The target was the RNA-binding protein SAMN04488025_12223 from Bacillota.

Target sequence: MSYEKVKEAKSLLIGTKQTKKAIEQGKVQEVVVAQDADQHVISPVISMCRNRGIAVTYVDSMKELGKACGIEVGAATAAILKE

Starting minibinder sequence: NIIIDKMLDLFKELIDAFKKVFNDQVQDAMEDFYLSIKSRYERTGTADLSQLKDRGESGEALLKRASKEKPNPELEKKVKAILKRFKKLFRLLQ

Predicted starting complex, target first:
């Protein structure tokens, strides 16, 4: 699916707090969101992206997104940064 | 559900134990995962058992990684105790 974009990204941020901060700073090209994360966790990030025209890609699993990011814990969001 | 309540408390203890060990991104991811499970539980009264199981497995993997980089017997003892209690509680949900 879209895990390839995460694995190939040169510059990546993991986690909703860091993703929100990077969005506010205008540093984010695209955000990848895991659909099995609870909406309370991911909706604020999705709304910020929508309001700013930032692309959002959905993947189905926090577990697999964490693996794609190279960490031993599931990830709800990953931000692909502008070069 | 008292069992899920206790498991979430242990999950929080685990995050706190690793706070000085891992970088901010790993910490942020752990907190997001915790909040995802907690938020669904508070809203619906249910928790996804596969995600609770994944939490336990993730905790063991994180401990192995931390121990490889810098042996820390006090951290290892604390985390193993937390994970042992977590696994006991998970079996009660079965």
């Amino acid at each position: 699916m879209s895990y390839e974009k995460v694995k190939e990204a040169k510059s990546l941020l993991i986690g909703t707090k860091q993703t929100k901060k990077a969005i506010e700073q205008g540093k984010v090209q695209e955000v990848v969101v895991a659909q099995d994360a609870d909406q309370h966790v991911i909706s604020p990030v999705i709304s910020m992206c929508r309001n700013r025209g930032i692309a959002v890609t959905y993947v189905d699993s926090m577990k697999e997104l964490g693996k794609a990011c190279g960490i031993e814990v599931g990830a709800a969001t990953a931000a692909i940064l502008k070069e | 559900n008292i069992i899920i309540d206790k498991m979430l408390d242990l999950f929080k203890e685990l995050i706190d134990a690793f706070k000085k060990v891992f970088n901010d991104q790993v910490q942020d991811a752990m907190e997001d995962f915790y909040l995802s499970i907690k938020s669904r539980y508070e809203r619906t009264g249910t928790a996804d058992l596969s995600q609770l199981k994944d939490r336990g497995e993730s905790g063991e993997a994180l401990l192995k990684r931390a121990s490889k980089e810098k042996p820390n017997p006090e951290l290892e003892k604390k985390v193993k105790a937390i994970l042992k209690r977590f696994k006991k509680l998970f079996r009660l949900l079965q």

Every structure and every effect on binding described here was predicted by computation, not measured.

## Ser36→Arg + Ser39→Tyr

The first mutant, Ser36→Arg + Ser39→Tyr in the binder's second helix, had far weaker predicted binding than the starting design. Both serines had hydrogen-bonded to target Asp38. The larger replacements lost these bonds, although arginine formed a salt bridge with target Asp36 and tyrosine reached target Val41. Binder Gln51 also lost its bond to the target backbone. Small polar residues may fit this surface better, but neither mutation was tested alone.

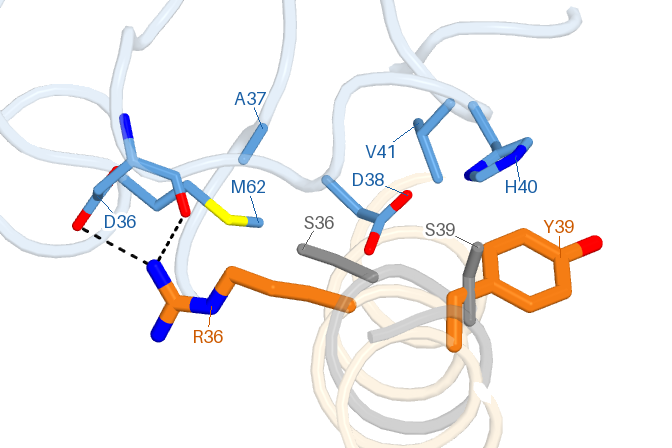
Ser36→Arg + Ser39→Tyr, with old side chains in gray, new ones in orange, and target Asp36, Ala37, Asp38, His40, Val41 and Met62 in blue. Dashes in these pictures mark polar contacts in a single prediction; the text follows the consensus of the predictions, so the two can differ.

## Lys64→Glu

Computed binding stayed about level with Lys64→Glu, in the third helix. Neither side chain made steady contact with the target, which probably explains why the charge reversal was tolerated. Binder Arg43 gained a hydrogen bond to target His40 without evident benefit.

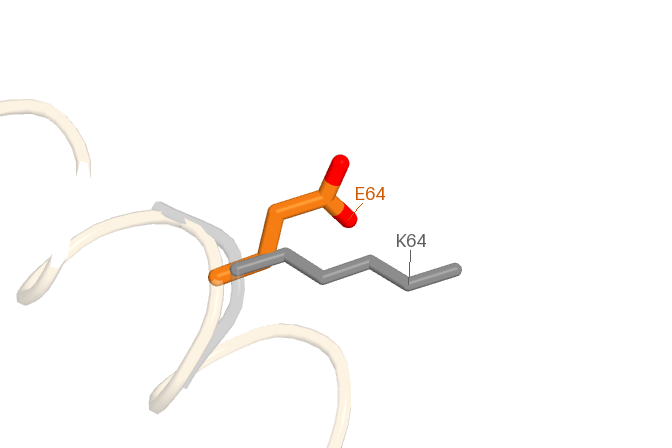
Lys64→Glu, with no target residue near enough to show.

## Gln25→Val + Ser58→Arg

With Gln25→Val + Ser58→Arg, computed binding went down sharply. Binder Gln25, in the second helix, had hydrogen-bonded to the backbone of target Ile14, and binder Ser58, in the third, to that of target Glu72. Valine's side chain cannot make such a bond, and arginine needs much more room than serine. The mutant could not be placed reliably on the target, so either explanation remained conjecture.

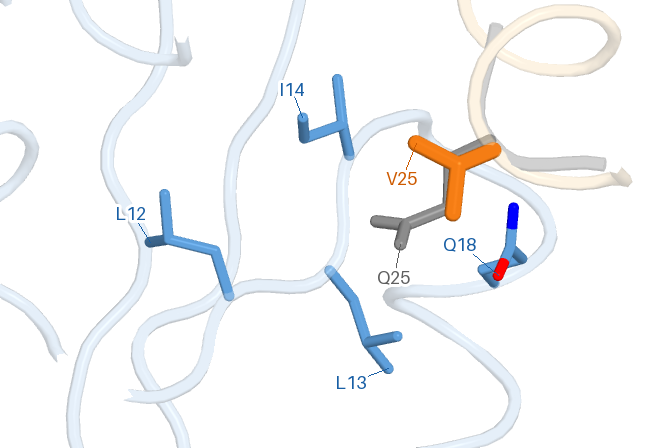
Gln25→Val beside target Leu12, Leu13, Ile14 and Gln18.

## Ser39→Thr + Thr46→Ser

Ser39→Thr + Thr46→Ser weakened predicted binding. Threonine at binder position 39 still lay against target Asp38 and His40 but, despite its hydroxyl, made no hydrogen bond to Asp38. Position 46, in a binder loop, had no lasting target contact in either form. An awkward fit of the added methyl at 39 was thus the likelier cause, though the mutations were not separated.

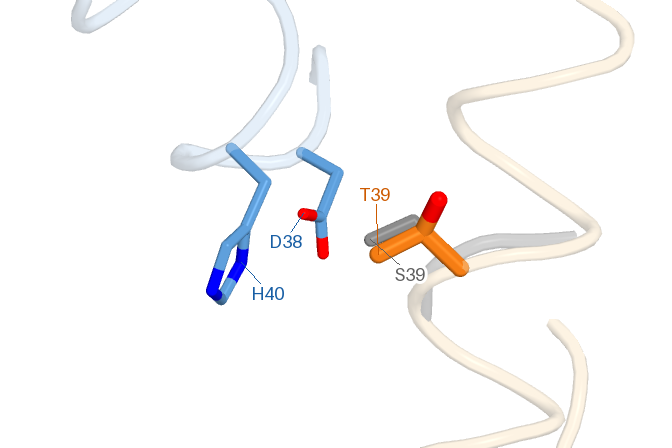
Ser39→Thr next to target Asp38 and His40.

## Arg40→Lys

Predicted binding was essentially unchanged by Arg40→Lys in the second helix. Arginine had only grazed target Asp38, whereas lysine rested against it, and binder Arg43 came into contact with target His40. Keeping a positive charge near the aspartate may have made the exchange neutral.

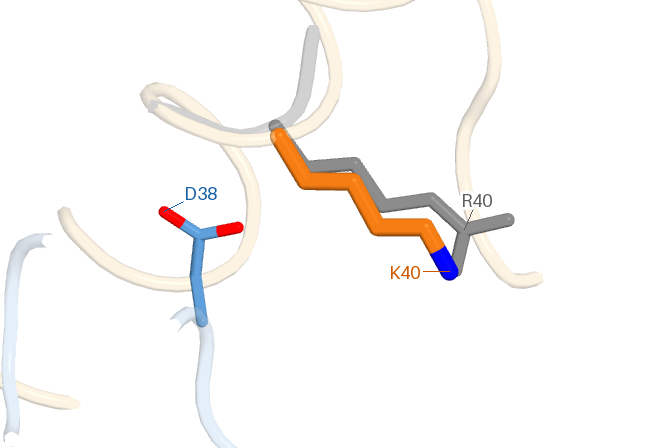
Arg40→Lys near target Asp38.

## Leu49→Lys

Computed binding went up with Leu49→Lys, in the third helix, and this mutant replaced the starting sequence as the working design. Neither residue engaged the target steadily. Elsewhere, binder Phe33 and Ser58 gained contact with target Gly74 and Val73, respectively, while binder Ser39 lost its hydrogen bond to target Asp38. These indirect shifts did not clearly explain the gain.

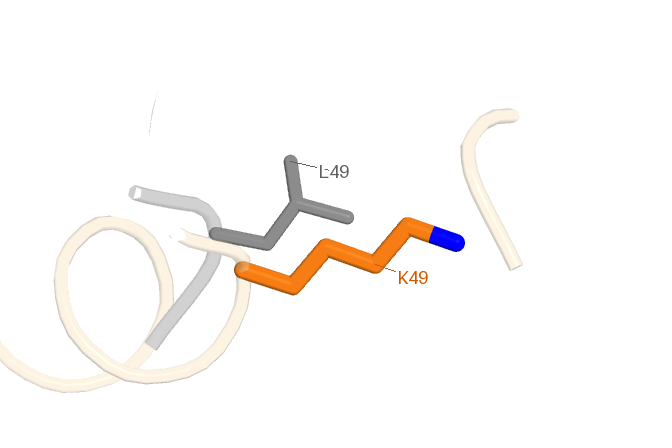
Leu49→Lys, with no target residue close enough to be drawn.

## Phe33→Ser + Ser58→Ala

Phe33→Ser + Ser58→Ala made predicted binding stronger, and both mutations were carried forward. In the second helix, phenylalanine had leaned on target Met62, Val73 and Gly74, while serine only brushed Met62 and Val73. In the third, alanine kept the contact with target Val73 but gave up the hydrogen bond to the backbone of target Glu72. Smaller side chains may have let the helices settle more comfortably against this target loop, though neither mutation could be credited individually.

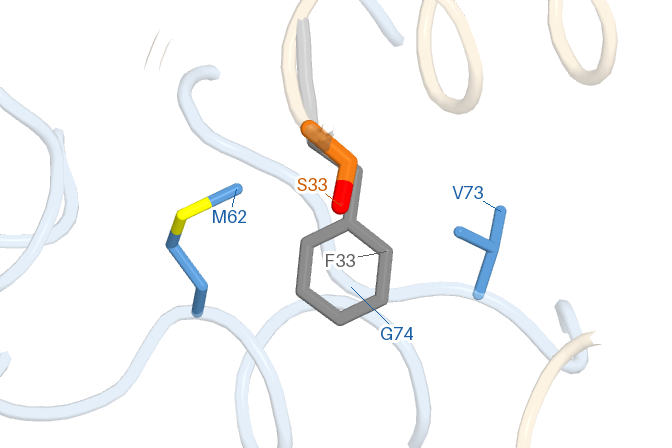
Phe33→Ser facing target Met62, Val73 and Gly74.

## Val26→Thr

The Val26→Thr mutant roughly matched the working design in computed binding and was not kept. At this second-helix position, both residues skimmed target Ile71 and Val73. They are similar in shape, and so marginal a contact apparently did not distinguish a methyl from a hydroxyl.

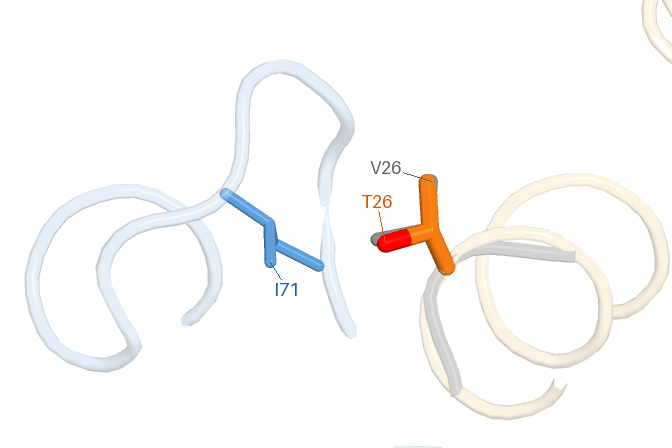
Val26→Thr beside target Ile71.

## Arg55→Leu

Predicted binding grew stronger with Arg55→Leu, which joined the working design. Arginine, in the third helix, had made glancing contact with target Met62, and leucine had no steady partner on the target. However, binder Ser33 now hydrogen-bonded to the backbone of target Gly74, and binder Gln25 nestled against target Ile14. The benefit may therefore have come indirectly, from better seating of the second helix.

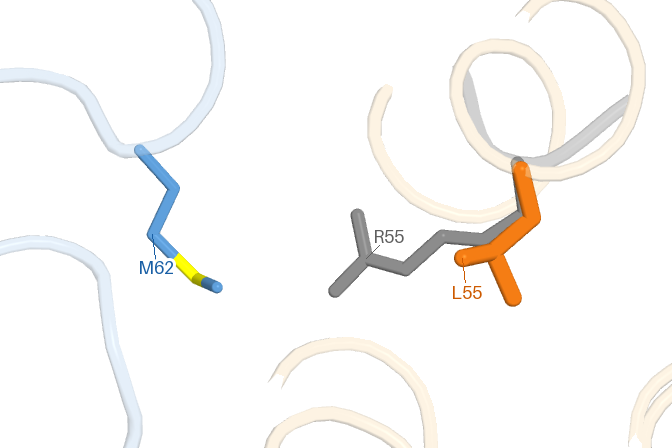
Arg55→Leu near target Met62.

## Asp28→Met

Asp28→Met, in the second helix, brought computed binding down. Aspartate had hydrogen-bonded to the backbone of target Thr16, Lys17 and Gln18, at the start of a helix. Exposed amide groups at such a site make good partners for a carboxylate. Methionine merely touched target Gln18, and new hydrogen bonds from binder Gln25 to target Leu12 and Gln18 apparently could not make up for the lost helix cap.

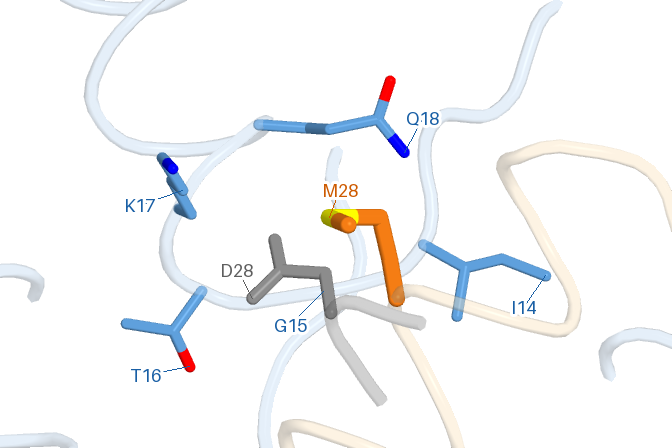
Asp28→Met alongside target Ile14, Gly15, Thr16, Lys17 and Gln18.

## Arg65→Asn

Little changed in predicted binding with Arg65→Asn, in the third helix. Arginine had formed a salt bridge with target Glu72, which the shorter, neutral asparagine scarcely reached. The bridge seemed dispensable, perhaps because water competes well for charged groups on a protein surface.

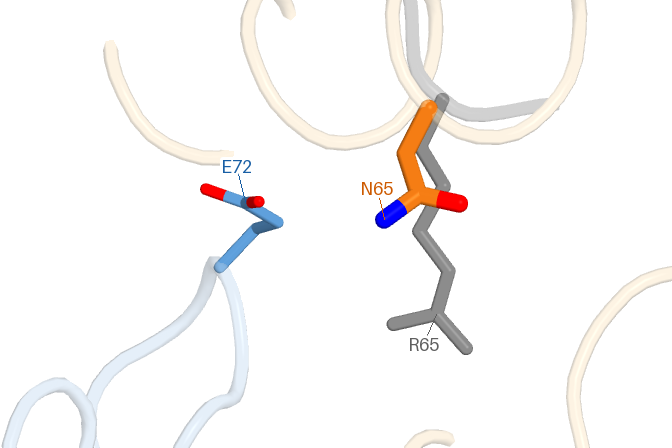
Arg65→Asn next to target Glu72.

## Leu35→Lys

Computed binding held about steady after Leu35→Lys. Old and new side chains alike made only faint contact with target Val41. This second-helix position was probably peripheral enough to accept a charge in place of a hydrophobic group.

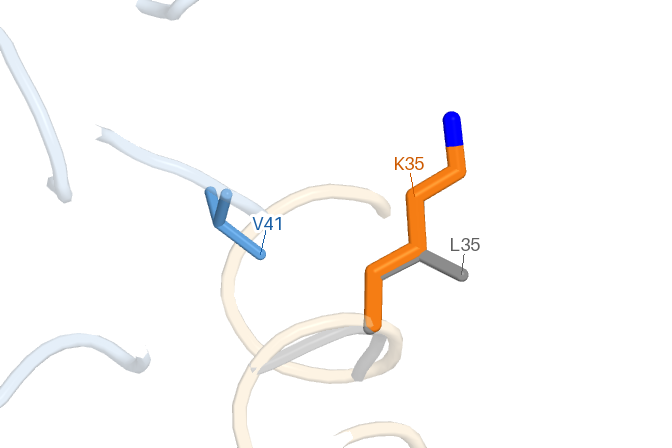
Leu35→Lys beside target Val41.

## Ala29→Met

The Ala29→Met mutant showed far weaker predicted binding. Alanine, in the second helix, had sat lightly against target Ile14, Ile71, Val73 and Gly74. Methionine pressed on target Ile14, Ile71, Val73 and Ala75, but binder Gln25, Met30 and Asp32 lost their contacts with target Leu13, Val73 and Val41, respectively. Although other contacts appeared, the longer side chain probably overfilled a tight space and displaced its neighbors.

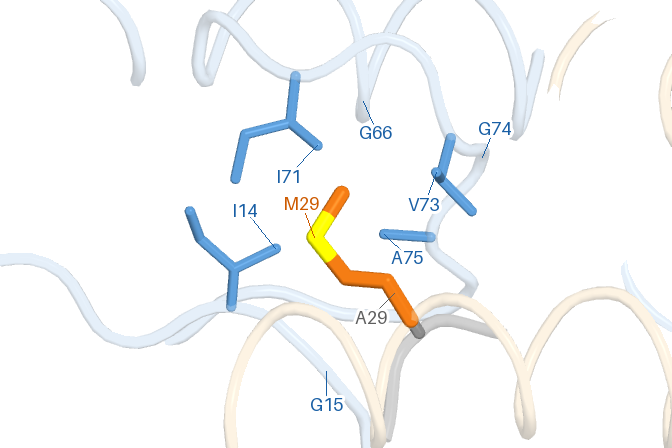
Ala29→Met among target Ile14, Gly15, Gly66, Ile71, Val73, Gly74 and Ala75.

## Asp9→Glu + Gln51→His

Together, Asp9→Glu + Gln51→His left computed binding about where it was. Binder position 9, in the first helix, had no regular contact with the target before or after. In the third helix, glutamine had hydrogen-bonded to the backbone of target Asp36, and histidine bonded to and lay against the same residue. One polar contact seemed to stand in for another.

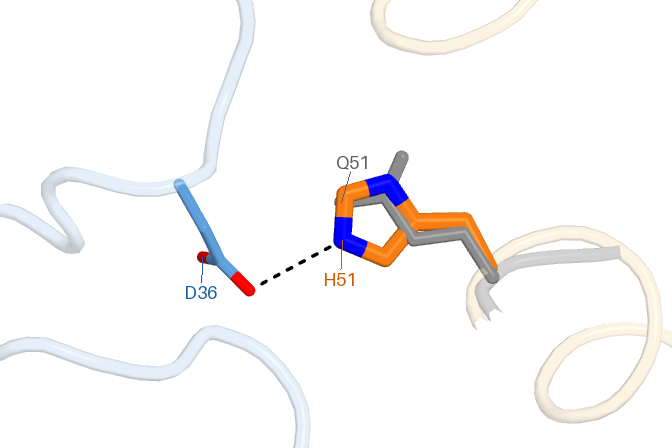
Gln51→His next to target Asp36.

## Asp32→Leu + Ser39→Leu

Asp32→Leu + Ser39→Leu, both in the second helix, sent computed binding far down. In the working design, aspartate hydrogen-bonded to the backbone and side chain of target Thr16, and serine had regained its bond to target Asp38. The leucines supplied none of these bonds, and binder Asp28 also lost its hold on target Gln18. Covering polar groups with hydrocarbon was a plausible cause, though each mutation's share was unknown.

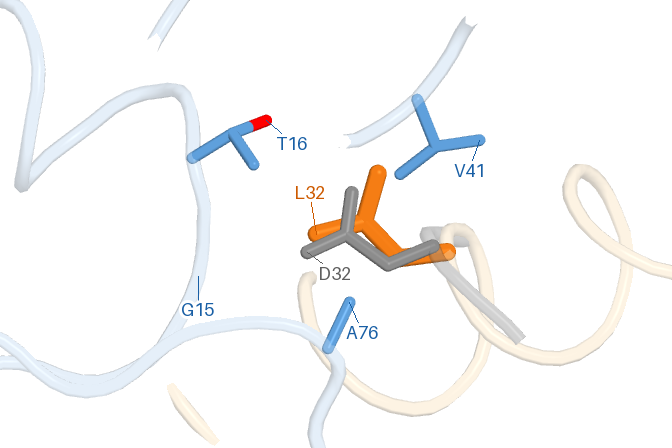
Asp32→Leu amid target Gly15, Thr16, Val41 and Ala76.

## Ala29→Pro + Asp32→Ile

Predicted binding was much weaker for Ala29→Pro + Asp32→Ile. No dependable model of the complex emerged, so the new contacts were unknown. Proline tends to disrupt a helix, and isoleucine lacks the carboxylate that had bonded to target Thr16. Either could have unseated the binder's second helix.

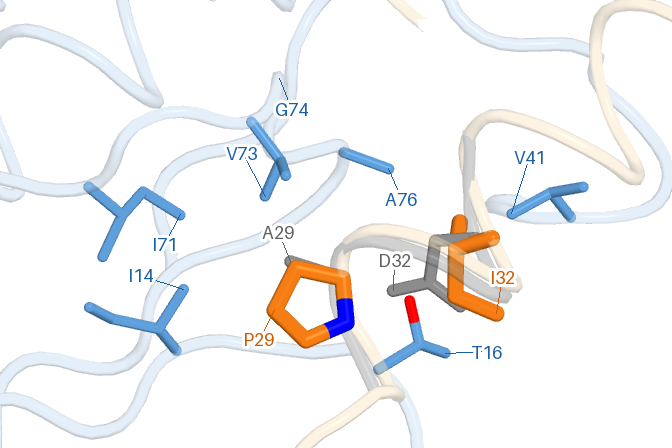
Ala29→Pro + Asp32→Ile with target Ile14, Thr16, Val41, Ile71, Val73, Gly74 and Ala76.

## Ala61→Lys

Ala61→Lys, in the third helix, made no appreciable difference to computed binding. Lysine rested against target Glu72 as alanine had. There was apparently room for the longer side chain, but the opposite charges formed no salt bridge.

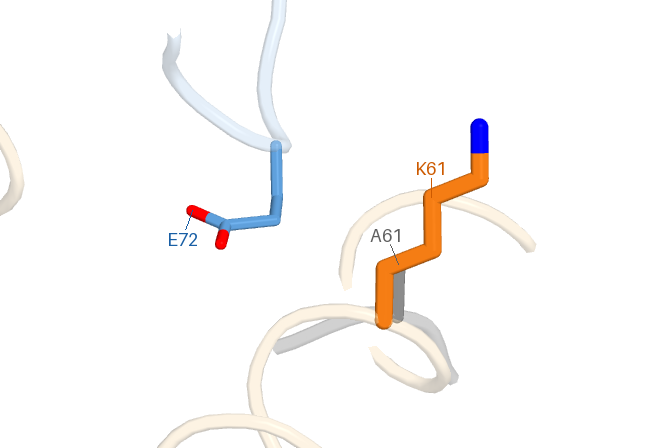
Ala61→Lys beside target Glu72.

## Gln25→Leu

With Gln25→Leu, predicted binding became weaker. Leucine kept the second helix's contact with target Leu13 and reached target Gln18, but lost both the packing and the backbone hydrogen bond at target Ile14. Despite its hydrophobic side chains, this target strand seemed to need a polar partner for its backbone, a reading also consistent with the earlier valine mutant.

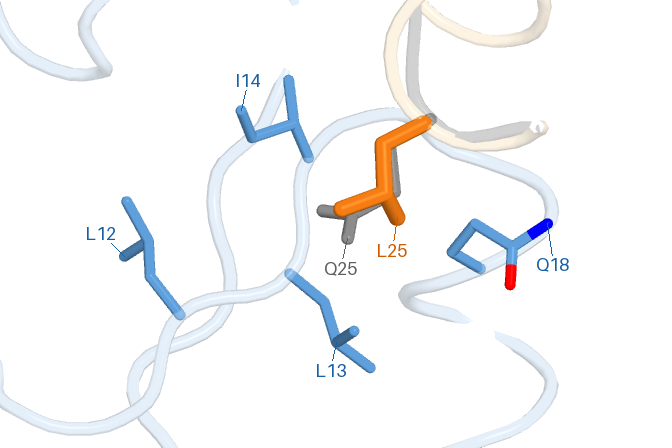
Gln25→Leu facing target Leu12, Leu13, Ile14 and Gln18.

## The final design and the target's preferences

The best design carried Phe33→Ser + Leu49→Lys + Arg55→Leu + Ser58→Ala, and its predicted binding was far stronger than that of the starting design.

Final sequence: NIIIDKMLDLFKELIDAFKKVFNDQVQDAMEDSYLSIKSRYERTGTADKSQLKDLGEAGEALLKRASKEKPNPELEKKVKAILKRFKKLFRLLQ

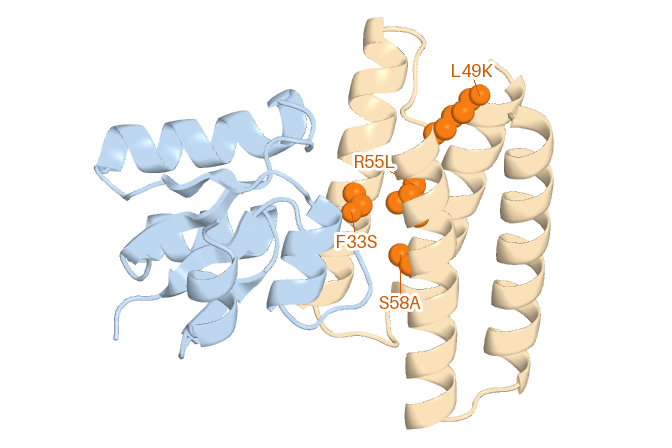
The final complex, with the target in pale blue, the binder in pale orange and side chains that differ from the start as orange spheres.

The predictions favored a second helix that met the target's backbone with polar side chains: binder Gln25 at target Ile14, and binder Asp28 and Asp32 at the helix beginning with target Thr16. They also favored small residues at close approaches, most clearly binder Ala29. On the evidence of paired mutations, the same held for binder Ser36 and Ser39 beside target Asp38, and for binder Ser33 and Ala58 beside target Val73 and Gly74. Binder Lys49 and Leu55 strengthened predicted binding without steady target contact, whereas binder positions 26, 35, 40, 51, 61 and 65 tolerated the substitutions tried.

The changes to avoid, by these predictions, were hydrophobic replacements at binder positions 25, 28 and 32, added bulk at 29 and probably at 36, 39 and 58, and probably proline within the second helix. Extra contacts from larger side chains did not appear to repay the disturbance of a close, hydrogen-bonded fit.